The target is the intestinal fatty acid-binding protein of Pteropodinae, a group of fruit bats. The site spans a helical region and the neighbouring strands and loops, and the binder is a helical miniprotein of 68 residues.

Target sequence: MAFDGAWKTDRNENYDKFLEKMGVSMIKRKLAAHDNLKLIIKQEGNKFTVRESSTFRDIEIVFELGVTFNYSLADGTELSGTWSLEGNKLVGKFKRVDNGNELNAVREVIGGEMVQTYMYEGVEAKRIFKKQ

Starting binder: VPLSPEERRRRAEMMRLSERFADLVIAKKEREGERAYPKLRRLFRAFMRALERGNIAELREVIRELEQ

The two are predicted to dock like this:
Amino acid sequence: MAFDGAWKTDRNENYDKFLEKMGVSMIKRKLAAHDNLKLIIKQEGNKFTVRESSTFRDIEIVFELGVTFNYSLADGTELSGTWSLEGNKLVGKFKRVDNGNELNAVREVIGGEMVQTYMYEGVEAKRIFKKQ
Amino acid sequence: VPLSPEERRRRAEMMRLSERFADLVIAKKEREGERAYPKLRRLFRAFMRALERGNIAELREVIRELEQ
């Protein structure tokens, strides 16, 4: 499956500004800028199992395509939303529980890299992962 | 509502300690890699709890543990 494997953050684009727009404190943004997030992804049909390992935590998330689920960001922000497949892109549509604002994401595998794009309140950011 | 001079000083000290904490976390991660993660995760949670309570003594204690 295209997203399967171990992925490690290689570089970020505009990520600090995205986190600032999300309301993440300067101290947490400083830590996030130096964090090496690892994702281990396994797809089995419509079911995804994603392990997230970072300086902040080591968690496992299970979701099904098109099925609403809850997710807490590392800073404690609670989200509710879905992942779906649109062609070769994994498209996430989420809302923040605290204020209802939309947070959208796209994951796409291009040339051995996974590009994760975030969109929140007019700010776009990317995290680029390399397969391990 | 404006903060008292004392409360402003407390917030400034908590910010200074938070910057020190972040520098120490980054340095330990750079030196030790993922071996440091169990300690860093525990201390991060302890630091955030102390920060929420505004407990400067606990903030300093977490920093001392990280400096060792």
């Amino acid at each position: 499956m295209a997203f399967d494997g171990a992925w490690k953050t290689d570089r970020n684009e505009n990520y600090d500004k995205f986190l600032e727009k999300m309301g993440v404190s300067m101290i947490k943004r400083k830590l996030a800028a130096h964090d090496n997030l690892k994702l281990i992804i396994k797809q089995e049909g419509n079911k995804f199992t994603v392990r997230e390992s970072s300086t902040f935590r080591d968690i496992e998330i299970v979701f099904e395509l098109g099925v609403t689920f809850n997710y807490s960001l590392a800073d404690g922000t609670e989200l509710s939303g879905t992942w779906s497949l649109e062609g070769n892109k994994l498209v996430g549509k989420f809302k923040r529980v605290d204020n209802g604002n939309e947070l959208n994401a796209v994951r796409e595998v291009i040339g051995g890299e996974m590009v994760q794009t975030y969109m929140y309140e007019g700010v776009e950011a990317k995290r680029i992962f390399k397969k391990q | 509502v404006p903060l008292s001079p004392e409360e402003r000083r407390r917030r400034a000290e908590m910010m200074r300690l938070s910057e020190r904490f972040a520098d120490l976390v980054i340095a330990k991660k750079e030196r030790e890699g993922e071996r440091a993660y169990p300690k860093l995760r525990r201390l991060f949670r302890a630091f955030m709890r102390a920060l929420e309570r505004g407990n400067i003594a606990e903030l300093r204690e977490v920093i001392r543990e990280l400096e060792q």

The target's helices contribute M26, I27, K28, K30, L31 and H34, its strands K38, S53, S54, R57 and D58, and its loops S25, D35, N36, T55 and F56. All structures and binding outcomes here are computer predictions, not measurements. Each variant is built on and compared with the reference, the best design so far, which is initially the starting binder.

Q: Binder Y37, in helix 2, rests against target S54 and T55. What does Y37A do?

A: The modelled interaction gets weaker. Alanine only grazes T55, while binder R41 gains a hydrogen bond to the T55 backbone and loses contact with target D58. A methyl group is probably too short to cover the surface that the ring reaches.

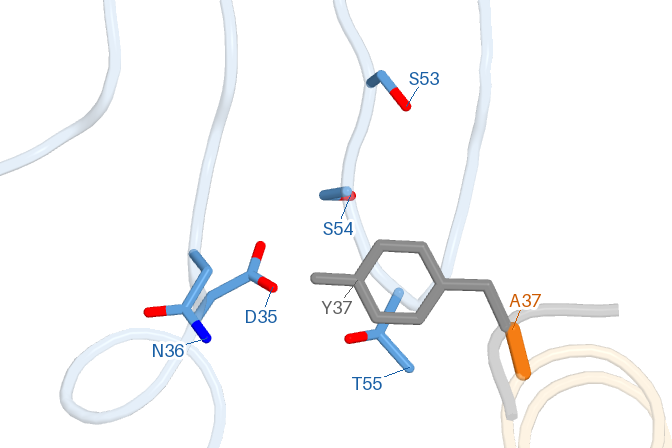
Y37A, with the old side chain in gray, the new one in orange and target residues, including S54 and T55, in blue. Throughout, dashed lines are the polar contacts of just the one model drawn; only those that persist from model to model count as bonds in the text.

Q: Binder N55 lies in a loop and has no lasting contact with the target. How does N55D fare?

A: The modelled interaction is essentially unchanged, and the reference stays. Aspartate makes no stable contact either, so its charge probably lies too far away to matter.

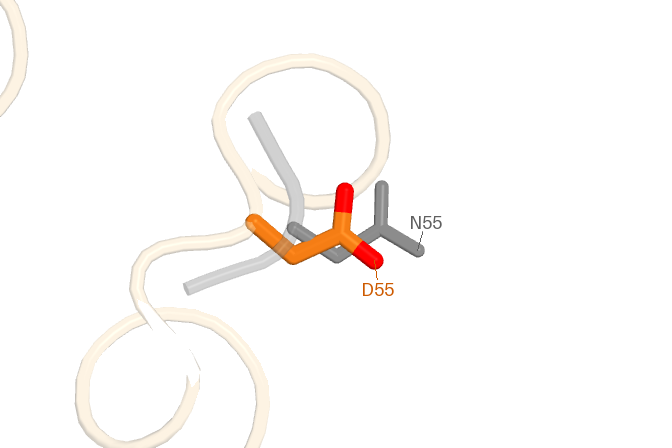
N55D, with no target residue near enough to draw.

Q: Binder R41, in helix 2, hydrogen-bonds to the backbone of target S54 and lies along F56, R57 and D58. What follows from R41L?

A: The modelled interaction gets much weaker. No reliable binding pose emerges. Leucine has less reach and no side-chain hydrogen-bond donor, which plausibly costs the binder an anchor.

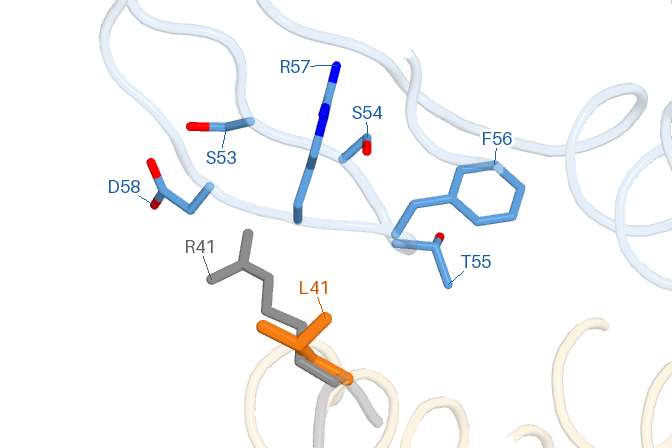
R41L beside target residues S53 through D58.

Q: Binder I26, in helix 1, leans on target K30 and H34. What is the effect of I26T?

A: A large weakening of the modelled interaction follows. Threonine retains only H34. The salt bridge from binder D23 to target K30 disappears, and target L31 now meets binder F21 instead of V25. The larger, nonpolar isoleucine may hold the lysine's hydrocarbon stem in position for that bridge.

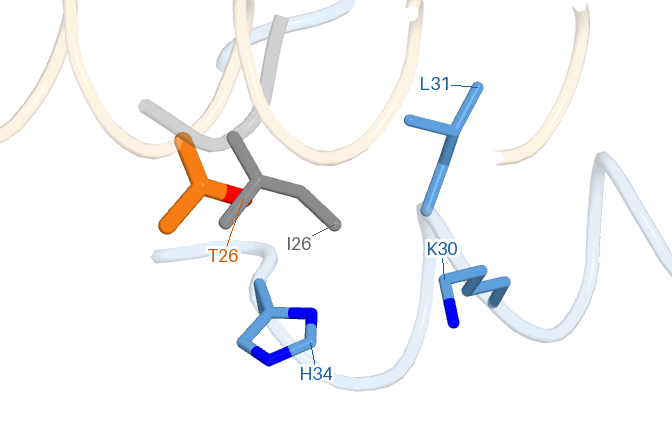
I26T with target K30, L31 and H34.

Q: Binder A22, in helix 1, sits against target K30 and L31. How does A22M compare?

A: The modelled interaction is far weaker. Methionine additionally reaches target I27, but binder I26 leaves K30, and the salt bridges from binder D23 to target K30 and binder E34 to target K38 are lost. Extra bulk here probably pushes the surrounding interface apart.

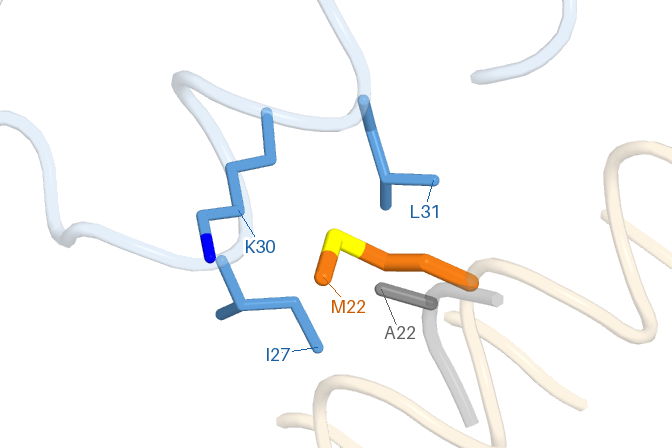
A22M with target I27, K30 and L31.

Q: What happens when the same alanine, next to target K30 and L31, undergoes the substitution A22R?

A: Again the modelled interaction weakens greatly. The binder adopts a different pose, with the arginine against target L31 and F56. Its length probably does not fit the original arrangement, and its charge may repel K30.

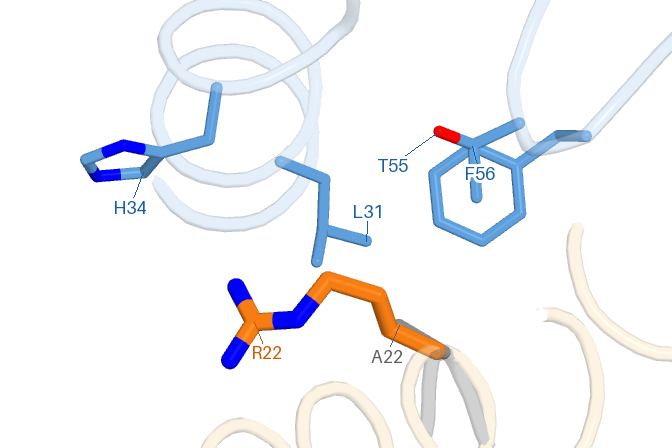
A22R with target L31, H34, T55 and F56, the old binder superimposed on the new pose.

Q: A22F puts an aromatic ring at this contact with target K30 and L31. What results?

A: The modelled interaction becomes much weaker, and the binder cannot be placed with confidence. Methionine, arginine and phenylalanine differ in chemistry but are all much larger than alanine, so lack of room is the likeliest shared cause.

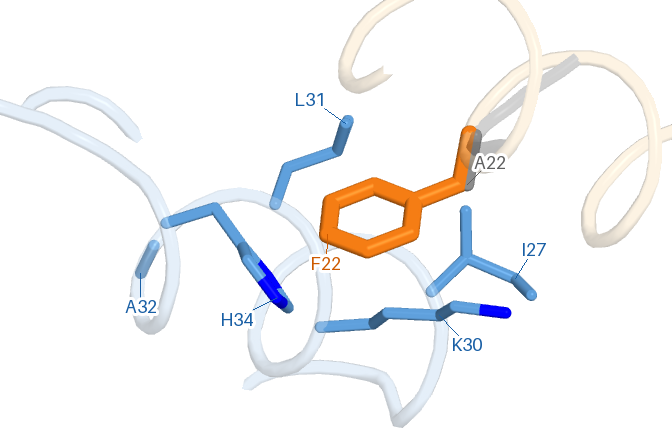
A22F overlaid on the earlier design's pose, near target I27, K30, L31 and H34.

Q: Binder K29, in helix 1, hydrogen-bonds to target N36 and the backbone of H34. What does K29R do?

A: It weakens the modelled interaction. Arginine keeps the H34 bond, lies against H34 and T55, and bonds to T55 instead of N36, while binder E19 picks up target M26. With the charge conserved, lysine's compact tip may simply suit this polar spot better.

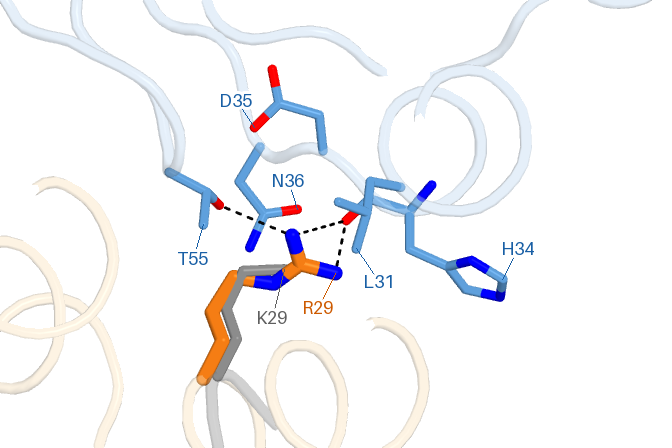
K29R with target H34, N36 and T55.

Q: Binder R41 bonds to the target's S54 backbone and contacts F56, R57 and D58. How does R41M fare?

A: The modelled interaction gets far weaker. Methionine lies against target T55, F56 and R57, but the hydrogen bond is gone. Together with R41L, this suggests that hydrophobic contact cannot replace arginine's charged, hydrogen-bonding head.

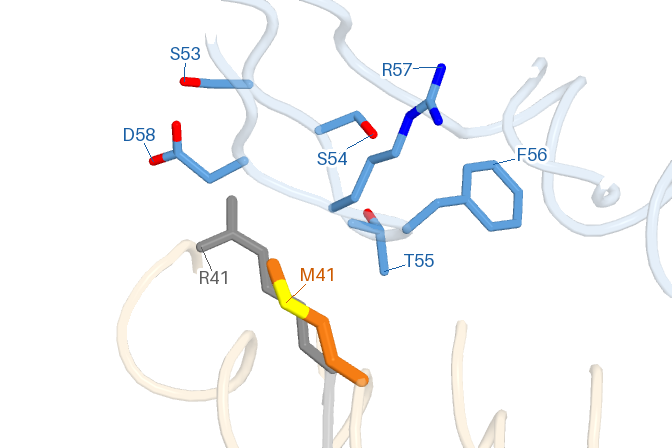
R41M alongside target residues S53 through D58.

Q: Binder M15, in helix 1, brushes target M26 and I27. In helix 2, binder L40 touches target T55, and R41 engages S54 and F56 through D58. What do M15E, L40E and R41G do together?

A: They leave the modelled interaction much weaker, with no dependable pose. Losing R41 is a plausible cause, given the earlier variants, but the effects of the glutamates cannot be separated from it.

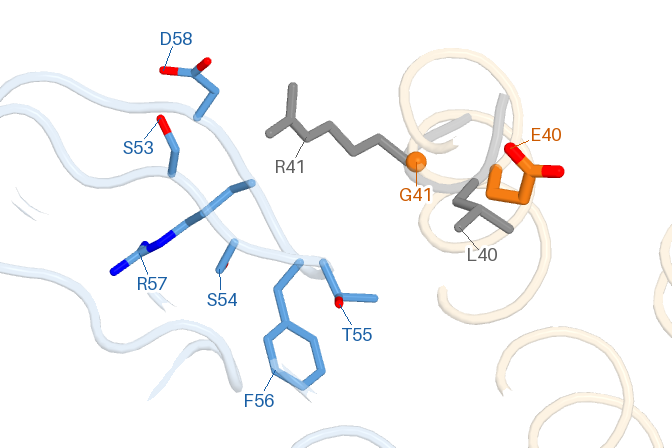
R41G and L40E with target residues S53 through D58.

Q: Binder V25, in helix 1, rests on target L31. What is the effect of V25A?

A: The modelled interaction gets stronger, and this variant becomes the reference. Alanine only skims L31, and binder E19 gains contact with target M26. A smaller side chain may let the helix settle more comfortably, though the contacts do not clearly explain the gain.

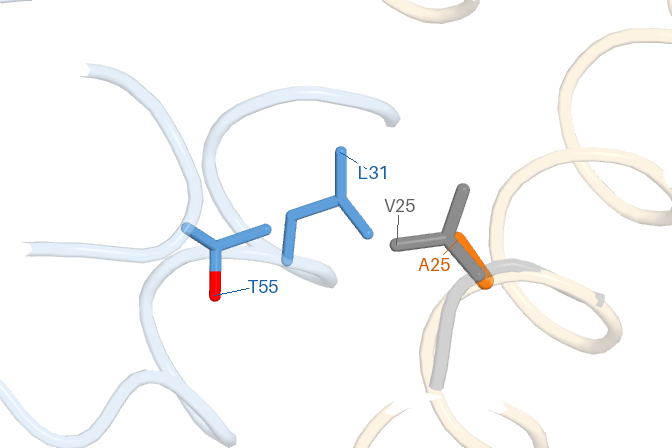
V25A with target L31 and T55.

Q: Binder S18, in helix 1, contacts target I27. What follows from S18G?

A: The result is a weaker modelled interaction. Glycine hardly reaches I27, and binder F21, F47 and M48 also lose contact with it. Glycine's flexibility may loosen the helix and the cluster around this hydrophobic target residue.

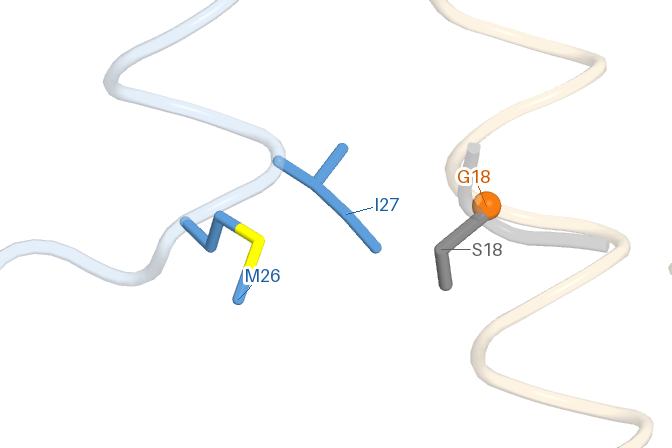
S18G with target M26 and I27.

Q: Binder Y37 still covers target S54 and T55. How does Y37L compare?

A: The modelled interaction weakens sharply. Leucine keeps only T55, binder L40 loses its contact there, and binder K29 no longer bonds to target H34 or N36. Since alanine also falls short, the tyrosine's long, flat shape probably helps seat this region.

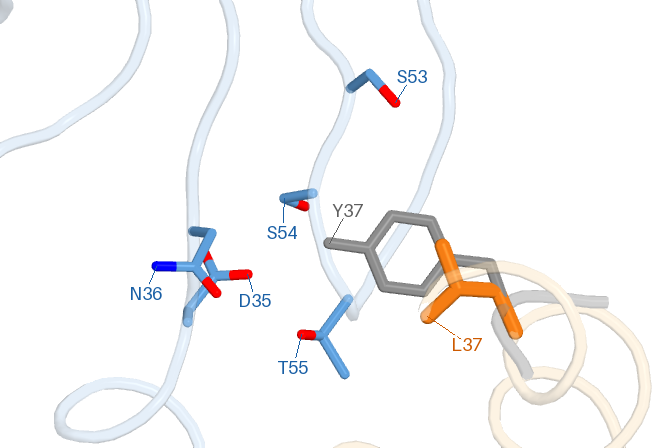
Y37L with target N36, S54 and T55.

Q: Binder E30, in helix 1, grazes target H34. In helix 2, binder R41 bonds to target S53 and the S54 backbone and lies along F56 through D58, while binder F44 contacts target K28, L31 and F56. What do E30S, R41D and F44W do?

A: The modelled interaction is much weaker, and no trustworthy pose is found. Aspartate could repel target D58 and tryptophan could crowd its neighbours, but no substitution is tested alone here.

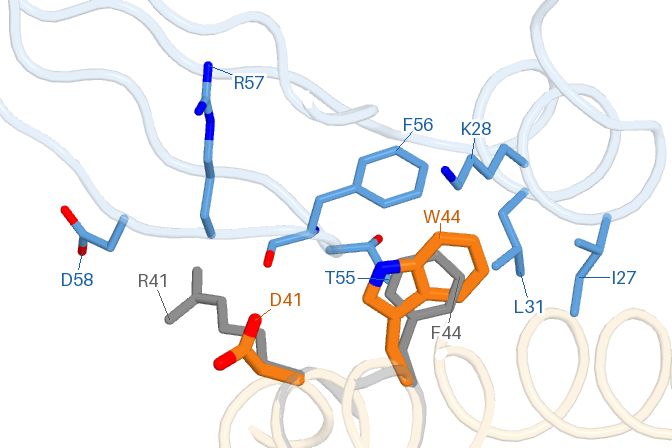
R41D and F44W overlaid on the earlier design's pose, near target K28, L31, F56 and D58.

Q: Binder E30 lightly touches target H34, binder Y37 meets target S54 and T55, and binder L40 also meets T55. What comes of E30Q, Y37L and L40G?

A: The modelled interaction gets far weaker. Glutamine still brushes H34, leucine only skims S54 and T55, and glycine makes no lasting contact. Binder K29 loses its hydrogen bonds, as with Y37L alone, so that substitution may be enough to account for the result.

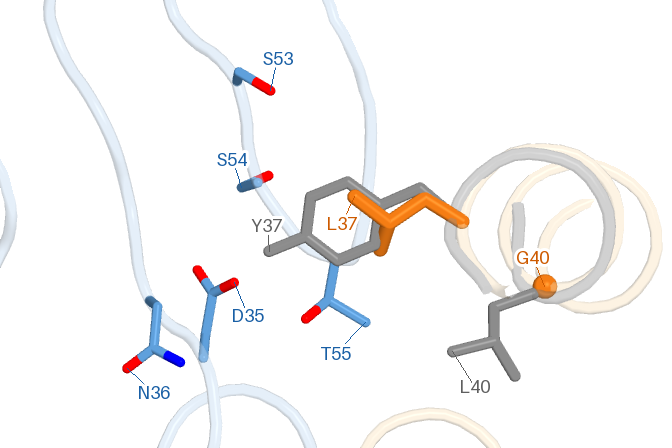
Y37L and L40G with target N36, S54 and T55.

Q: What does L40V do at the binder's contact with target T55?

A: It strengthens the modelled interaction and joins V25A in the reference. Valine touches T55 only lightly, but binder R41 gains a salt bridge to target D58. Binder F44 reaches target I27, while binder M48 leaves target K28. The shorter side chain may let helix 2 shift into a better position for the bridge.

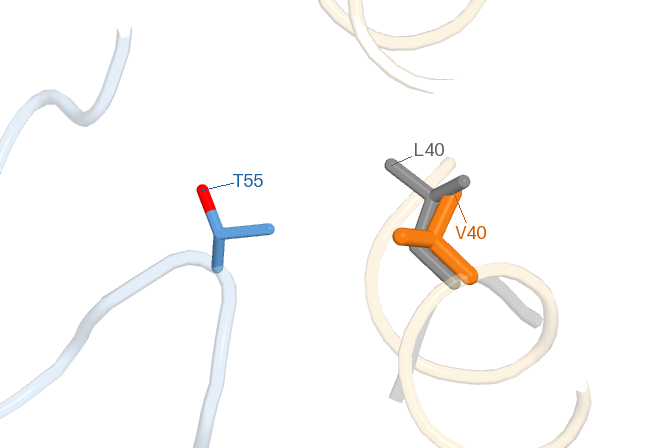
L40V beside target T55.

Q: Binder E6, in helix 1, has no persistent contact with the target. How does E6A fare?

A: The modelled interaction stays about the same, and the substitution is not kept. Alanine does not engage the target either, consistent with a position outside the interface.

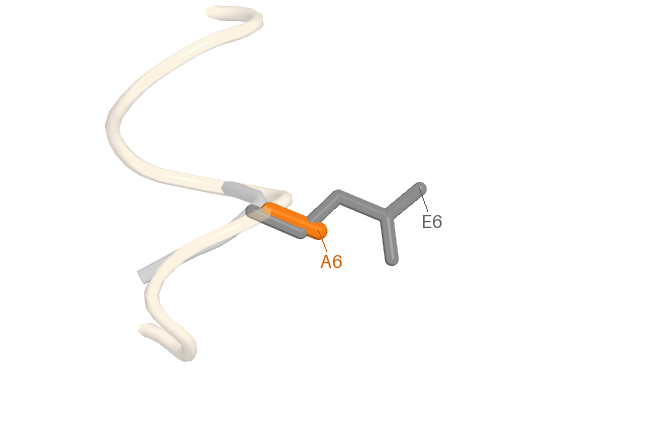
E6A, with no target residue close enough to show.

Q: Binder V1, in a loop, and A36, in helix 2, make no stable target contacts, while binder F44 touches target I27, K28, L31 and F56. What do V1G, A36S and F44L do together?

A: The modelled interaction gets stronger, and all three enter the reference. Glycine and serine still make no lasting contact, and leucine retains L31 and F56. Leucine may fit that hydrophobic patch more easily, but the gain cannot be assigned to any one substitution.

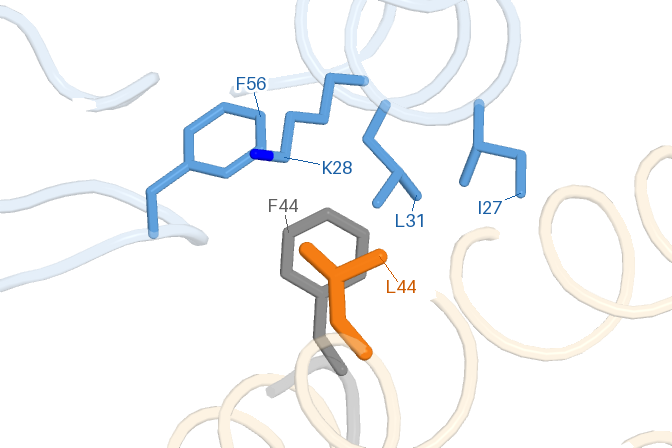
F44L with target I27, K28, L31 and F56.

This last variant is the best design overall. It carries V1G, V25A, A36S, L40V and F44L, has a confidently predicted interface, and shows a far stronger modelled interaction than the starting binder.

Final binder: GPLSPEERRRRAEMMRLSERFADLAIAKKEREGERSYPKVRRLLRAFMRALERGNIAELREVIRELEQ

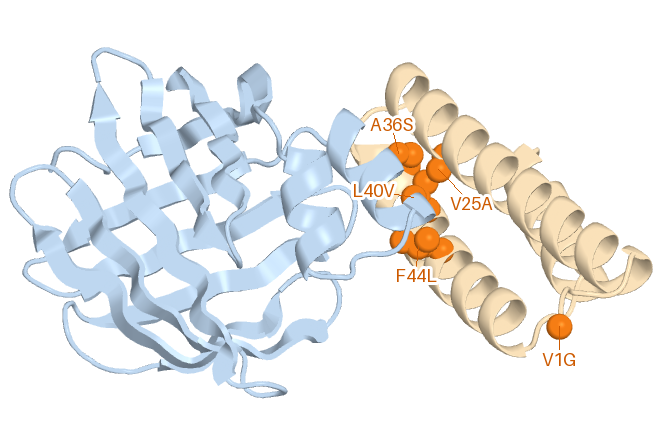
The final complex, with the target in pale blue, the binder in pale orange and side chains that differ from the start as orange spheres.

Against the target's helical region, the predictions favor nonpolar packing bordered by acidic side chains. Binder S18, F21, F47 and M48 gather around target I27, and binder L44 covers target L31 and F56. Target K30 rests against a small binder residue, A22, and a larger hydrophobic one, I26, while forming salt bridges with binder E19 and D23.

Toward the strands and loops, they favor arginine at binder position 41, which bonds to the backbone of target S54, T55 and R57 and pairs with D58. They also favor binder Y37 over target S54 and T55, and binder K29 at the backbone of target H34. Binder E34 pairs with target K38, though no variant tests it.

The predictions prefer modest side chains at binder positions 25 and 40, where alanine and valine do better despite touching the target less. They argue against bulk at 22, glycine at 18, threonine at 26, arginine at 29, smaller aliphatic residues at 37 and giving up the arginine at 41.